Q: The target is the outer membrane chaperone Skp (OmpH) from Negativicutes: MKIINKQLKNIFLGAFLLLSIVTIAQPSTTYAASKSNVSQVGVVNYQLLVQQHPDAAKAQETMNAAVVQAKSDLDSKSVNMNDQEKQAYYQQLQQGLAIKEKELLGALQNKVDAAIAAIAKAKGLATIVDKGSVVYGGQDITDDVMKKITGK

The starting design is an 86-residue minibinder: SRRDQIMAAIRLIFLSQLMLLFVTVNEGKEPPGDNSILIRAIEQELAEIAAGIRELEASPDDNSDAIAKLRDLYAKLAAKLAKRRS

The predicted pose of the binder on its target:
């Protein structure tokens, strides 16, 4: 039976549903036209900071190794398993991978958020918004945050 | 929130990269019946990437970098699918 396909679908479907829910939330409307002057508003390219963080490549390498290891574990242990046992073991491996992915990306998000907060505090900025949401203005601090992330 | 939207897009990119790796390490090693299972898994992942791109395109926020990465991953997975069907 199609054990691998079902497990892959469950993981990917879960991630997709979270994406859908997040795109509807509008907390930024509470920031709209806050009386902050332009000099107190900072701008970051948040996706760039996350994806070019040194730990992003390490997280990818860690997850790549985990996928290869899970395949190896499945191959070695499944020789003594019936189809139902293989399906249960595959689901267990997939859940472990999902937990590890969530932990690695969560830790990465926390590090980027902390670096943004540190630079905002040092520059006296009250509010930081993402570049993708800005029509005009703000002080772009992306490079300063990246220097802190990389230890420059 | 915008941060949550960005992180959801990054997670989709990350999962798509893992699917591409899984397909690549299994290339040429599966029985014919298992090939059809993997073809369906690739088709499902391509559908999820396409749906994610449509949602990012519908957003008033600029998601062009995430969309570009997802399009690249879509093309790579589509190439793997075409090879397995040939």
């Amino acid at each position: 039976m199609k054990i691998i396909n079902k497990q892959l679908k469950n993981i990917f479907l879960g991630a997709f549903l979270l994406l859908s829910i997040v795109t509807i939330a509008q907390p930024s409307t509470t920031y709209a036209a806050s009386k902050s002057n332009v000099s107190q508003v900072g701008v970051v390219n948040y996706q760039l900071l996350v994806q070019q963080h040194p730990d992003a490549a390490k997280a990818q390498e860690t997850m790549n190794a985990a996928v290869v290891q899970a395949k190896s574990d499945l191959d070695s242990k499944s020789v003594n398993m019936n189809d139902q046992e293989k399906q249960a073991y595959y689901q267990q491996l997939q859940q472990g991978l999902a937990i590890k992915e969530k932990e690695l990306l969560g830790a990465l998000q926390n590090k980027v958020d902390a670096a943004i907060a540190a630079i905002a505090k040092a520059k006296g900025l009250a509010t930081i918004v993402d570049k993708g949401s800005v029509v005009y203005g703000g002080q772009d601090i992306t490079d300063d945050v990246m220097k802190k992330i990389t230890g420059k | 929130s915008r941060r949550d939207q960005i992180m959801a897009a990054i997670r989709l990119i990350f999962l798509s990269q893992l699917m591409l790796l899984f397909v690549t390490v299994n290339e040429g090693k599966e029985p014919p019946g298992d090939n059809s299972i993997l073809i369906r898994a690739i088709e499902q992942e391509l559908a999820e990437i396409a749906a994610g791109i449509r949602e990012l395109e519908a957003s008033p926020d600029d998601n062009s970098d995430a969309i570009a990465k997802l399009r690249d991953l879509y093309a790579k997975l589509a190439a793997k699918l075409a090879k397995r069907r040939s």

Where does it sit?

A: Its first helix lies across the target's helices, with binder I6, M7 and I10 around target Y46, Q47 and V50, and binder F14 against target M63 and L105. Binder R2 and R3 form salt bridges with target D130 and D113. All structures and outcomes here are computed, with no experiment behind them.

Q: Each trial changes the template, meaning the best binder so far. The first is A66L in helix 3, where alanine grazes target Q47. Is the prediction better, worse or equivalent?

A: Better, so A66L is kept. Leucine rests against Q47, probably filling space that alanine leaves open. The pose shifts, adding contacts that include binder V25 with target K71 and binder I37 with target Y90.

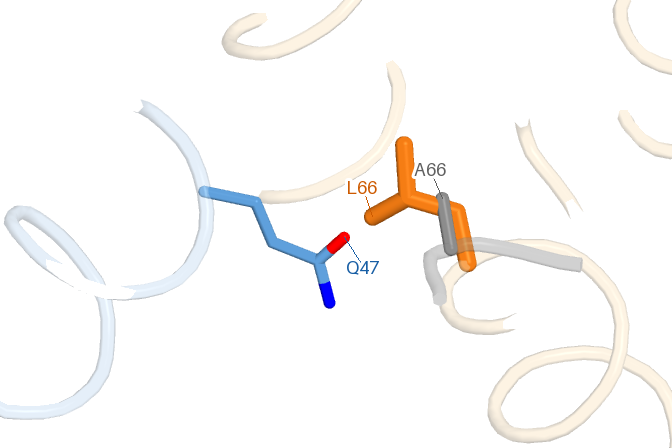
A66L beside target Q47, with the old side chain gray, the new one orange and target residues blue. The close-ups each come from a single predicted structure, whose polar contacts are dashed; a bond that most other predictions lack is treated as absent in the text.

Q: Do A8I, L12D and D65F weaken predicted binding? Only D65 has a steady contact, hydrogen-bonding to target Q47.

A: Yes, predicted binding is far weaker. F65 touches Q47 without the bond, while I8 and D12 skim target F16. The lost bond or the new charge may contribute.

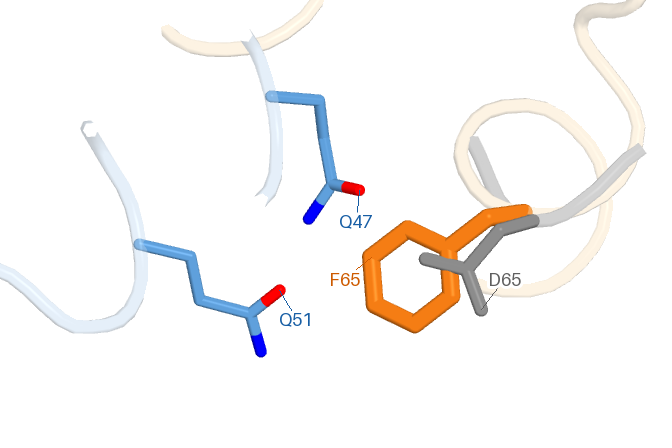
D65F with target Q47 and Q51.

Q: L18, in helix 1, lies against target M63 and V67. Is L18W predicted to bind better?

A: No, predicted worse. Tryptophan keeps both partners and reaches target E101, but the pose moves, suggesting that the large ring fits awkwardly.

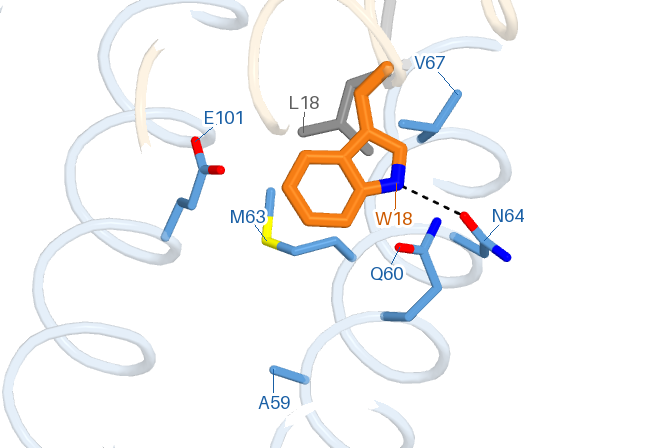
L18W with target M63, V67 and E101.

Q: Would Q5M, D61P and D65P improve on the template? Q5 has no steady partner, while loop residue D61 hydrogen-bonds to target S133, and D65 to target Q47.

A: No, the prediction is a large step backward. Both bonds vanish: P61 meets target G132 and P65 only brushes Q47, while M5 grazes target I24. Proline may also distort the start of helix 3.

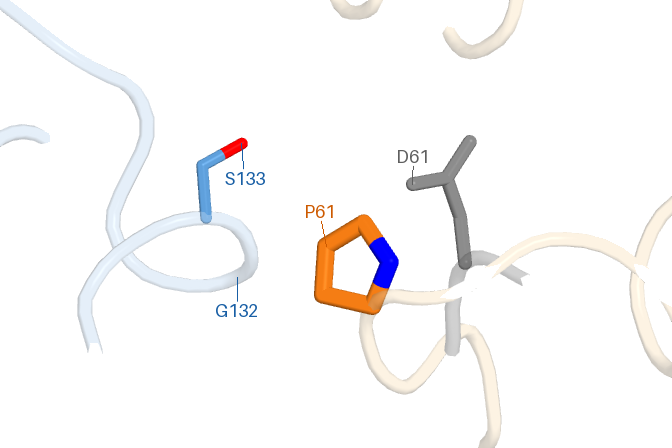
D61P with target G132 and S133.

Q: I6, in helix 1, nestles among target Y46, Q47 and D130. Evaluate I6H: better, worse or equivalent?

A: Predicted far worse. No reliable pose emerges, so the new contacts are unknown. A polar ring presumably cannot replace isoleucine's close hydrophobic packing.

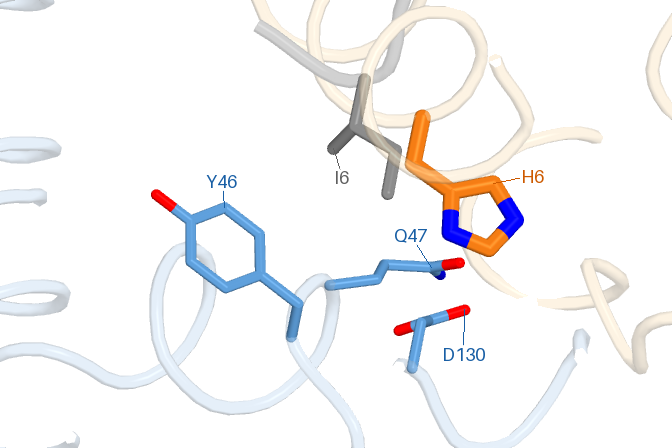
I6H with target Y46, Q47 and D130.

Q: Do D61F and K69Q weaken the modelled binding? D61 bonds to target S133, and K69, in helix 3, brushes target Q47 and Q51.

A: No, modelled binding is about unchanged, and the template stays. F61 lies on target G132 and S133, and Q69 hydrogen-bonds to Q51, possibly offsetting the lost bond.

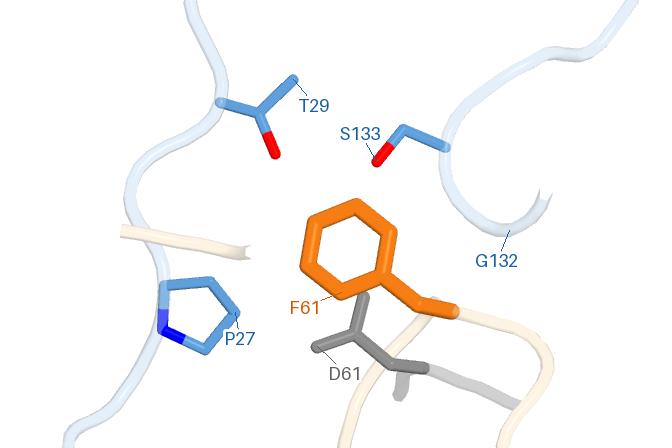
D61F with target G132 and S133.

Q: Is I10Y with L18Y predicted to be better? I10 sits against target Q47, V50 and Q51, and L18 against target M63 and V67.

A: No, predicted far worse. Y10 trades Q47 for target L105, Y18 adds target L97, and binder I6 leaves target D130. Two bulky rings may lever helix 1 out of place.

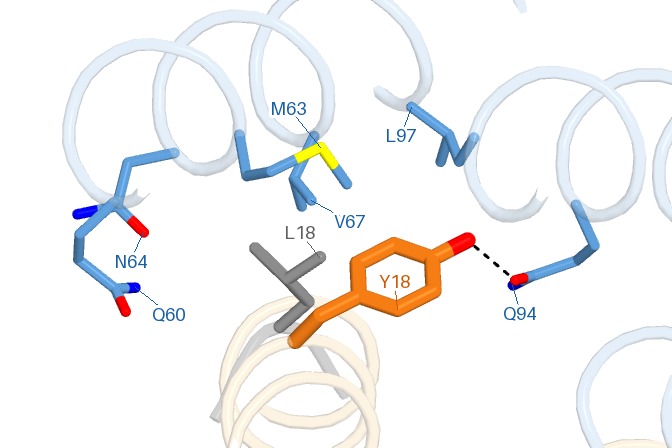
L18Y with target M63, V67 and L97.

Q: E45, in helix 2, has no steady target contact. Would E45F be an improvement?

A: No, the prediction is roughly equal, and it is not kept. Phenylalanine finds no lasting partner either, which probably explains the indifference.

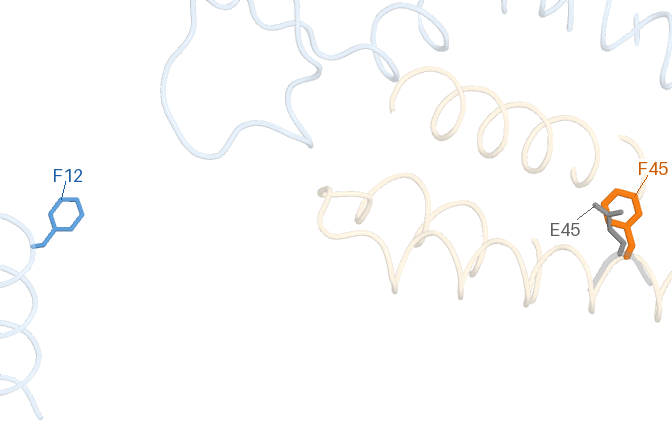
E45F with target F12.

Q: R3 pairs with target D113 and touches Y46, F22 in helix 1 contacts target V67, K71 and Y90, and D65 bonds to target Q47. How do R3G, F22E and D65N fare together?

A: Predicted worse, in a different pose. G3 grazes target D83 and K86, N65 grazes target Q91, and E22 has no steady partner. Losing a salt bridge, aromatic packing and a hydrogen bond could each matter.

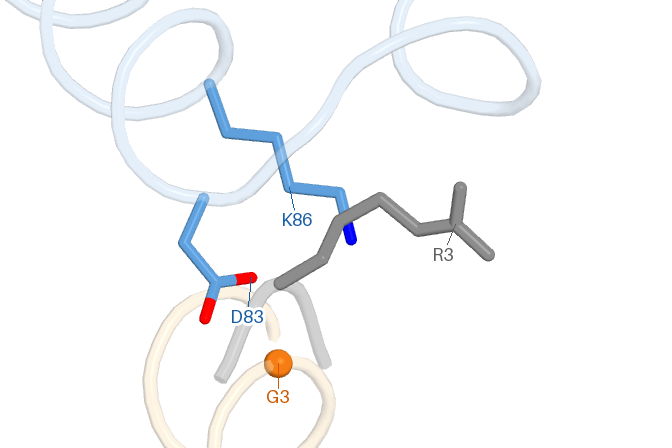
R3G with target D83 and K86, the old binder laid onto the new pose.

Q: Do F22V and R40N weaken predicted binding? F22 has those same partners, while R40, in helix 2, has no steady one.

A: Yes, it is predicted weaker. V22 meets target L13 instead, and binder L21 and V25 lose target V67 and K71. Valine may be too short to cover the ring's patch.

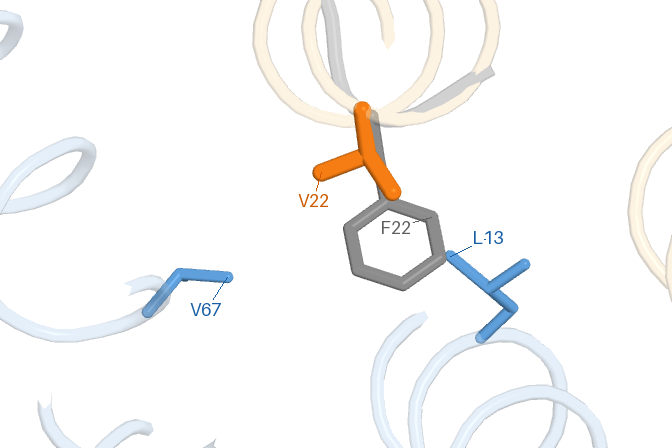
F22V with target L13 and V67, the old binder laid onto the new pose.

Q: Is D65E, lengthening the acid that bonds to target Q47, predicted to be better?

A: No, predicted worse. Glutamate only skims target N45, Q47 and K131, and binder F14 loses target L105. The charge is unchanged, so the bond seems to depend on side-chain length.

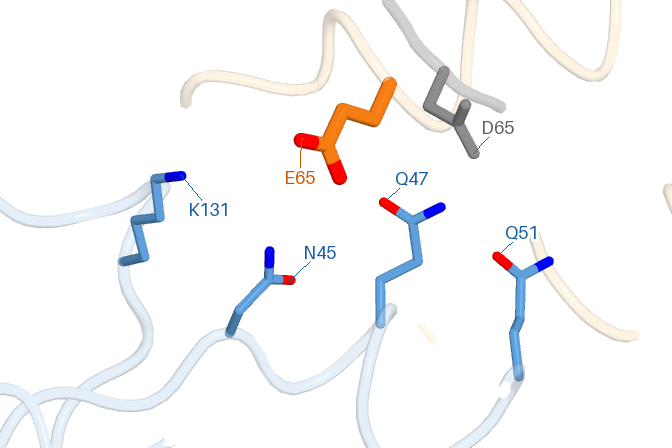
D65E with target N45, Q47 and K131.

Q: R11, in helix 1, touches target L105 and forms a salt bridge with target E101. Would R11Q improve the template?

A: No, it is predicted roughly equal and is not kept. Glutamine retains L105, but the bridge goes, along with several contacts of binder F14. The contacts do not explain why this costs so little.

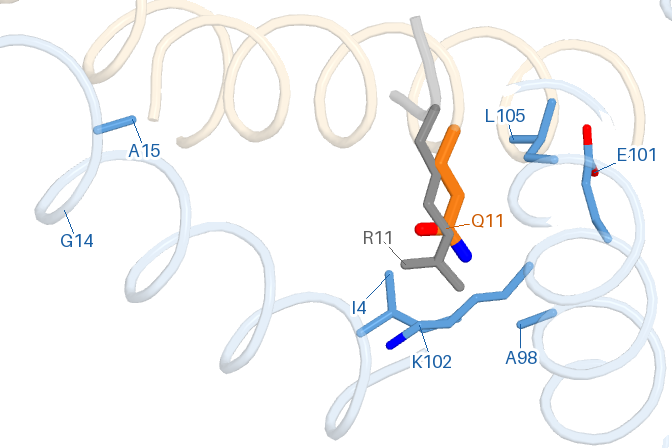
R11Q with target E101 and L105.

Q: L15, in helix 1, rests on target E101, and K69 brushes target Q47 and Q51. Evaluate L15F with K69Q: better, worse or equivalent?

A: Predicted better, and both are kept. F15 contacts target Q94 and E101, with a backbone hydrogen bond to the latter, and Q69 bonds to Q51. Binder loop residues P31 and P32 also reach target D75 and K86. The broader interface probably helps, though neither change can take sole credit.

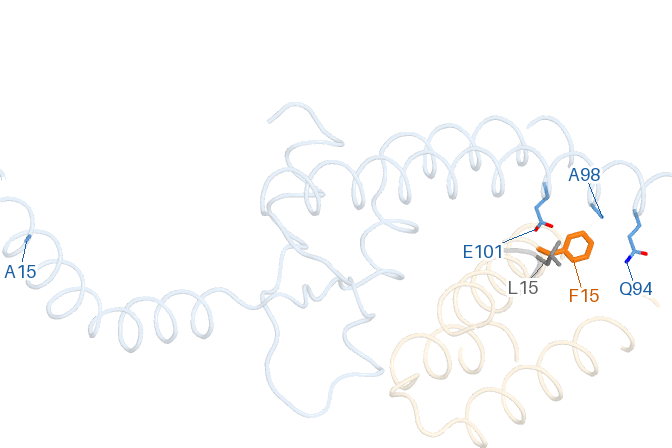
L15F with target Q94 and E101.

Q: Do R3L and D62E weaken expected binding? R3 touches target Y46 and pairs with D113, while loop residue D62 shares a backbone hydrogen bond with target G132.

A: Yes, it is expected to be much weaker. L3 meets target F12 and Y46, and E62 still touches G132, but the salt bridge and backbone bond disappear, as do those new loop contacts. Packing apparently cannot make up the loss.

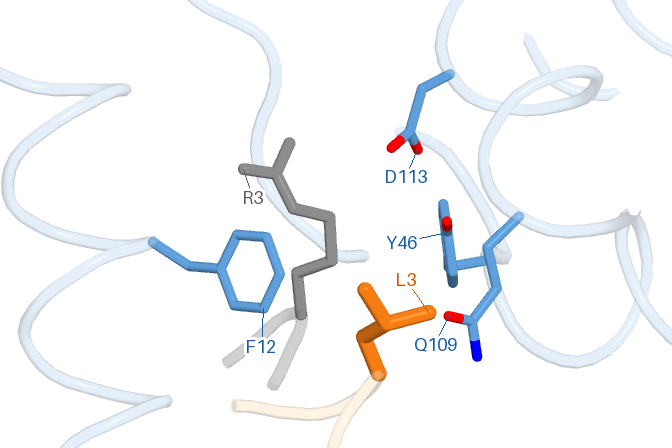
R3L with target F12, Y46 and D113.

Q: F15 contacts target Q94 and E101, and Q69 bonds to target Q51. D34, in helix 2, pairs with target K86 but lies near target D75. Is the F15R, D34V and Q69S variant predicted to be better?

A: Yes, predicted better, and all three are kept. R15 grazes E101, V34 skims target L74, D75 and S78, and S69 has no steady partner. Binder L21 and V25 gain target V68, although binder D65 loses its bond to target Q47. Relieving repulsion between D34 and D75 is a plausible cause, but it is not isolated.

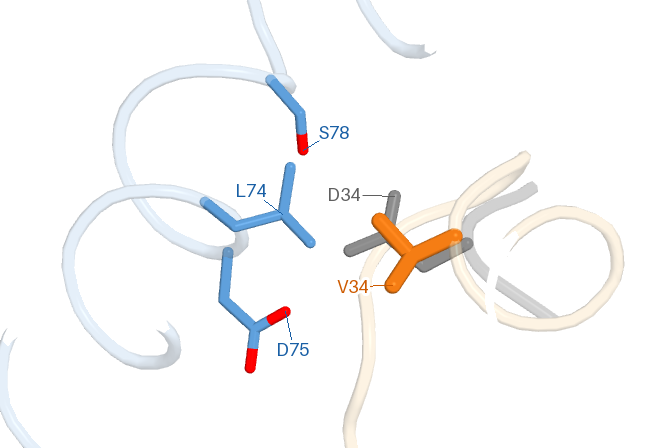
D34V with target L74, D75 and S78, the old binder laid onto the new pose.

Q: Would L21K, F22W and E30F be an improvement? L21 touches target L8, N64, V67 and V68, and F22 touches target V67, A70, K71, L74 and Y90. Loop residue E30 pairs with target K71, near D75.

A: No, a predicted step backward. K21 loses L8 and V68, W22 trades L74 for target L97, and F30 has no steady contact. Poorer hydrophobic packing and the missing salt bridge are likely costs.

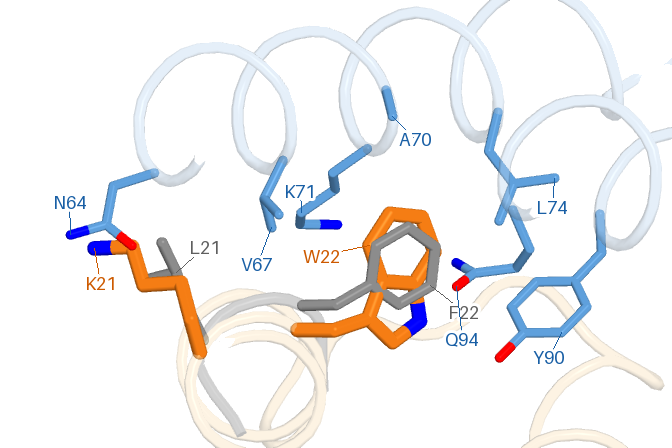
F22W and L21K with target N64, V67, K71 and Y90.

Q: M19, in helix 1, grazes target Y90 and Q94, D65 now only brushes target L18 and Q47, and S69 lacks a partner. How do M19Y, D65S and S69Q compare?

A: Predicted about equivalent, so the template stays. Y19 remains peripheral, while S65 and Q69 hydrogen-bond to target Q47 and Q51. Such bonds may gain little over bonds to water.

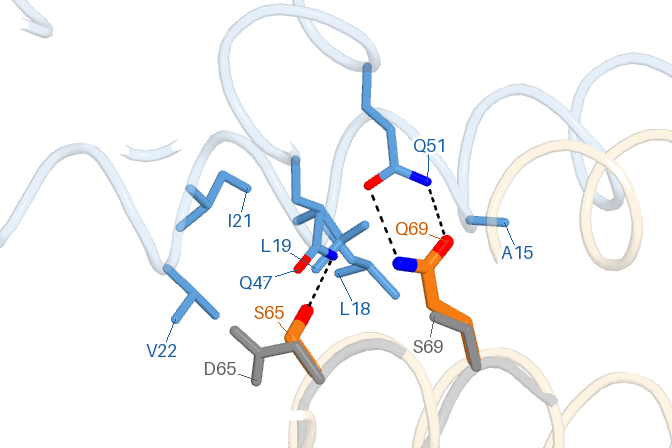
S69Q and D65S with target Q47 and Q51.

Q: Does M19Y alone, replacing that lightly engaged methionine, weaken predicted binding?

A: No, the prediction is about unchanged, and it is not kept. Tyrosine settles against target Q94, apparently adding little at this edge of the interface.

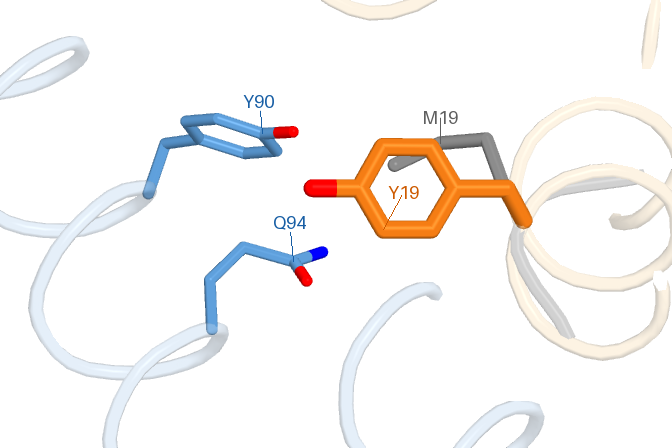
M19Y with target Y90 and Q94.

Q: L18 contacts target M63 and V67, and loop residue N26 hydrogen-bonds to target D75. Is L18V with N26M predicted to be better?

A: No, predicted worse. V18 trades V67 for target E101, and M26 lies on target K71 without the D75 bond. Binder L21 and V25 lose target V68, suggesting that this end of the helix loosens.

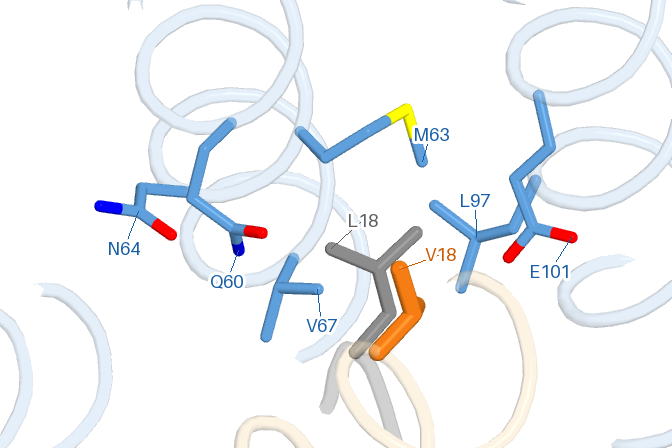
L18V with target M63, V67 and E101.

Q: Which design is best overall?

A: The template carrying A66L, L15R, D34V and K69S relative to the start, which it far surpasses in the predictions: SRRDQIMAAIRLIFRSQLMLLFVTVNEGKEPPGVNSILIRAIEQELAEIAAGIRELEASPDDNSDLIASLRDLYAKLAAKLAKRRS

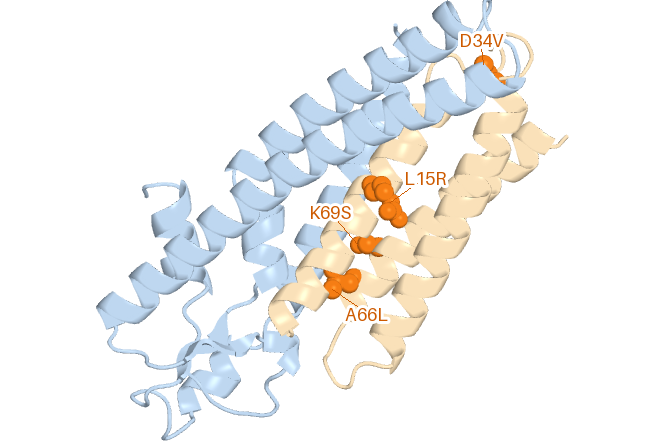
The final complex, with the target pale blue, the binder pale orange and side chains that differ from the start as orange spheres.

Q: What does this target want from a binder?

A: The predictions favor a closely fitting hydrophobic face on helix 1. Binder I6, M7 and I10 supply aliphatic packing around target Y46 and V50, and binder F14, L18, L21 and F22 cover the target helix from A59 to L74. Isoleucine is preferred to histidine at binder position 6, leucine to tryptophan at 18, and leucine to alanine at 66. Every replacement of F22 fares worse, though always alongside other changes.

Around that face, the predictions favor keeping the salt bridges of binder R2, R3 and E30 and the hydrogen bonds of binder N26 and D62, although none is tested alone. A neutral residue at binder position 34 may suit nearby target D75. Binder positions 11, 19 and 45 tolerate the changes tried.

They argue against polar or oversized residues in the hydrophobic face, prolines near the start of helix 3, and glutamate at binder position 65. Extra hydrogen bonds do not by themselves ensure better predicted binding.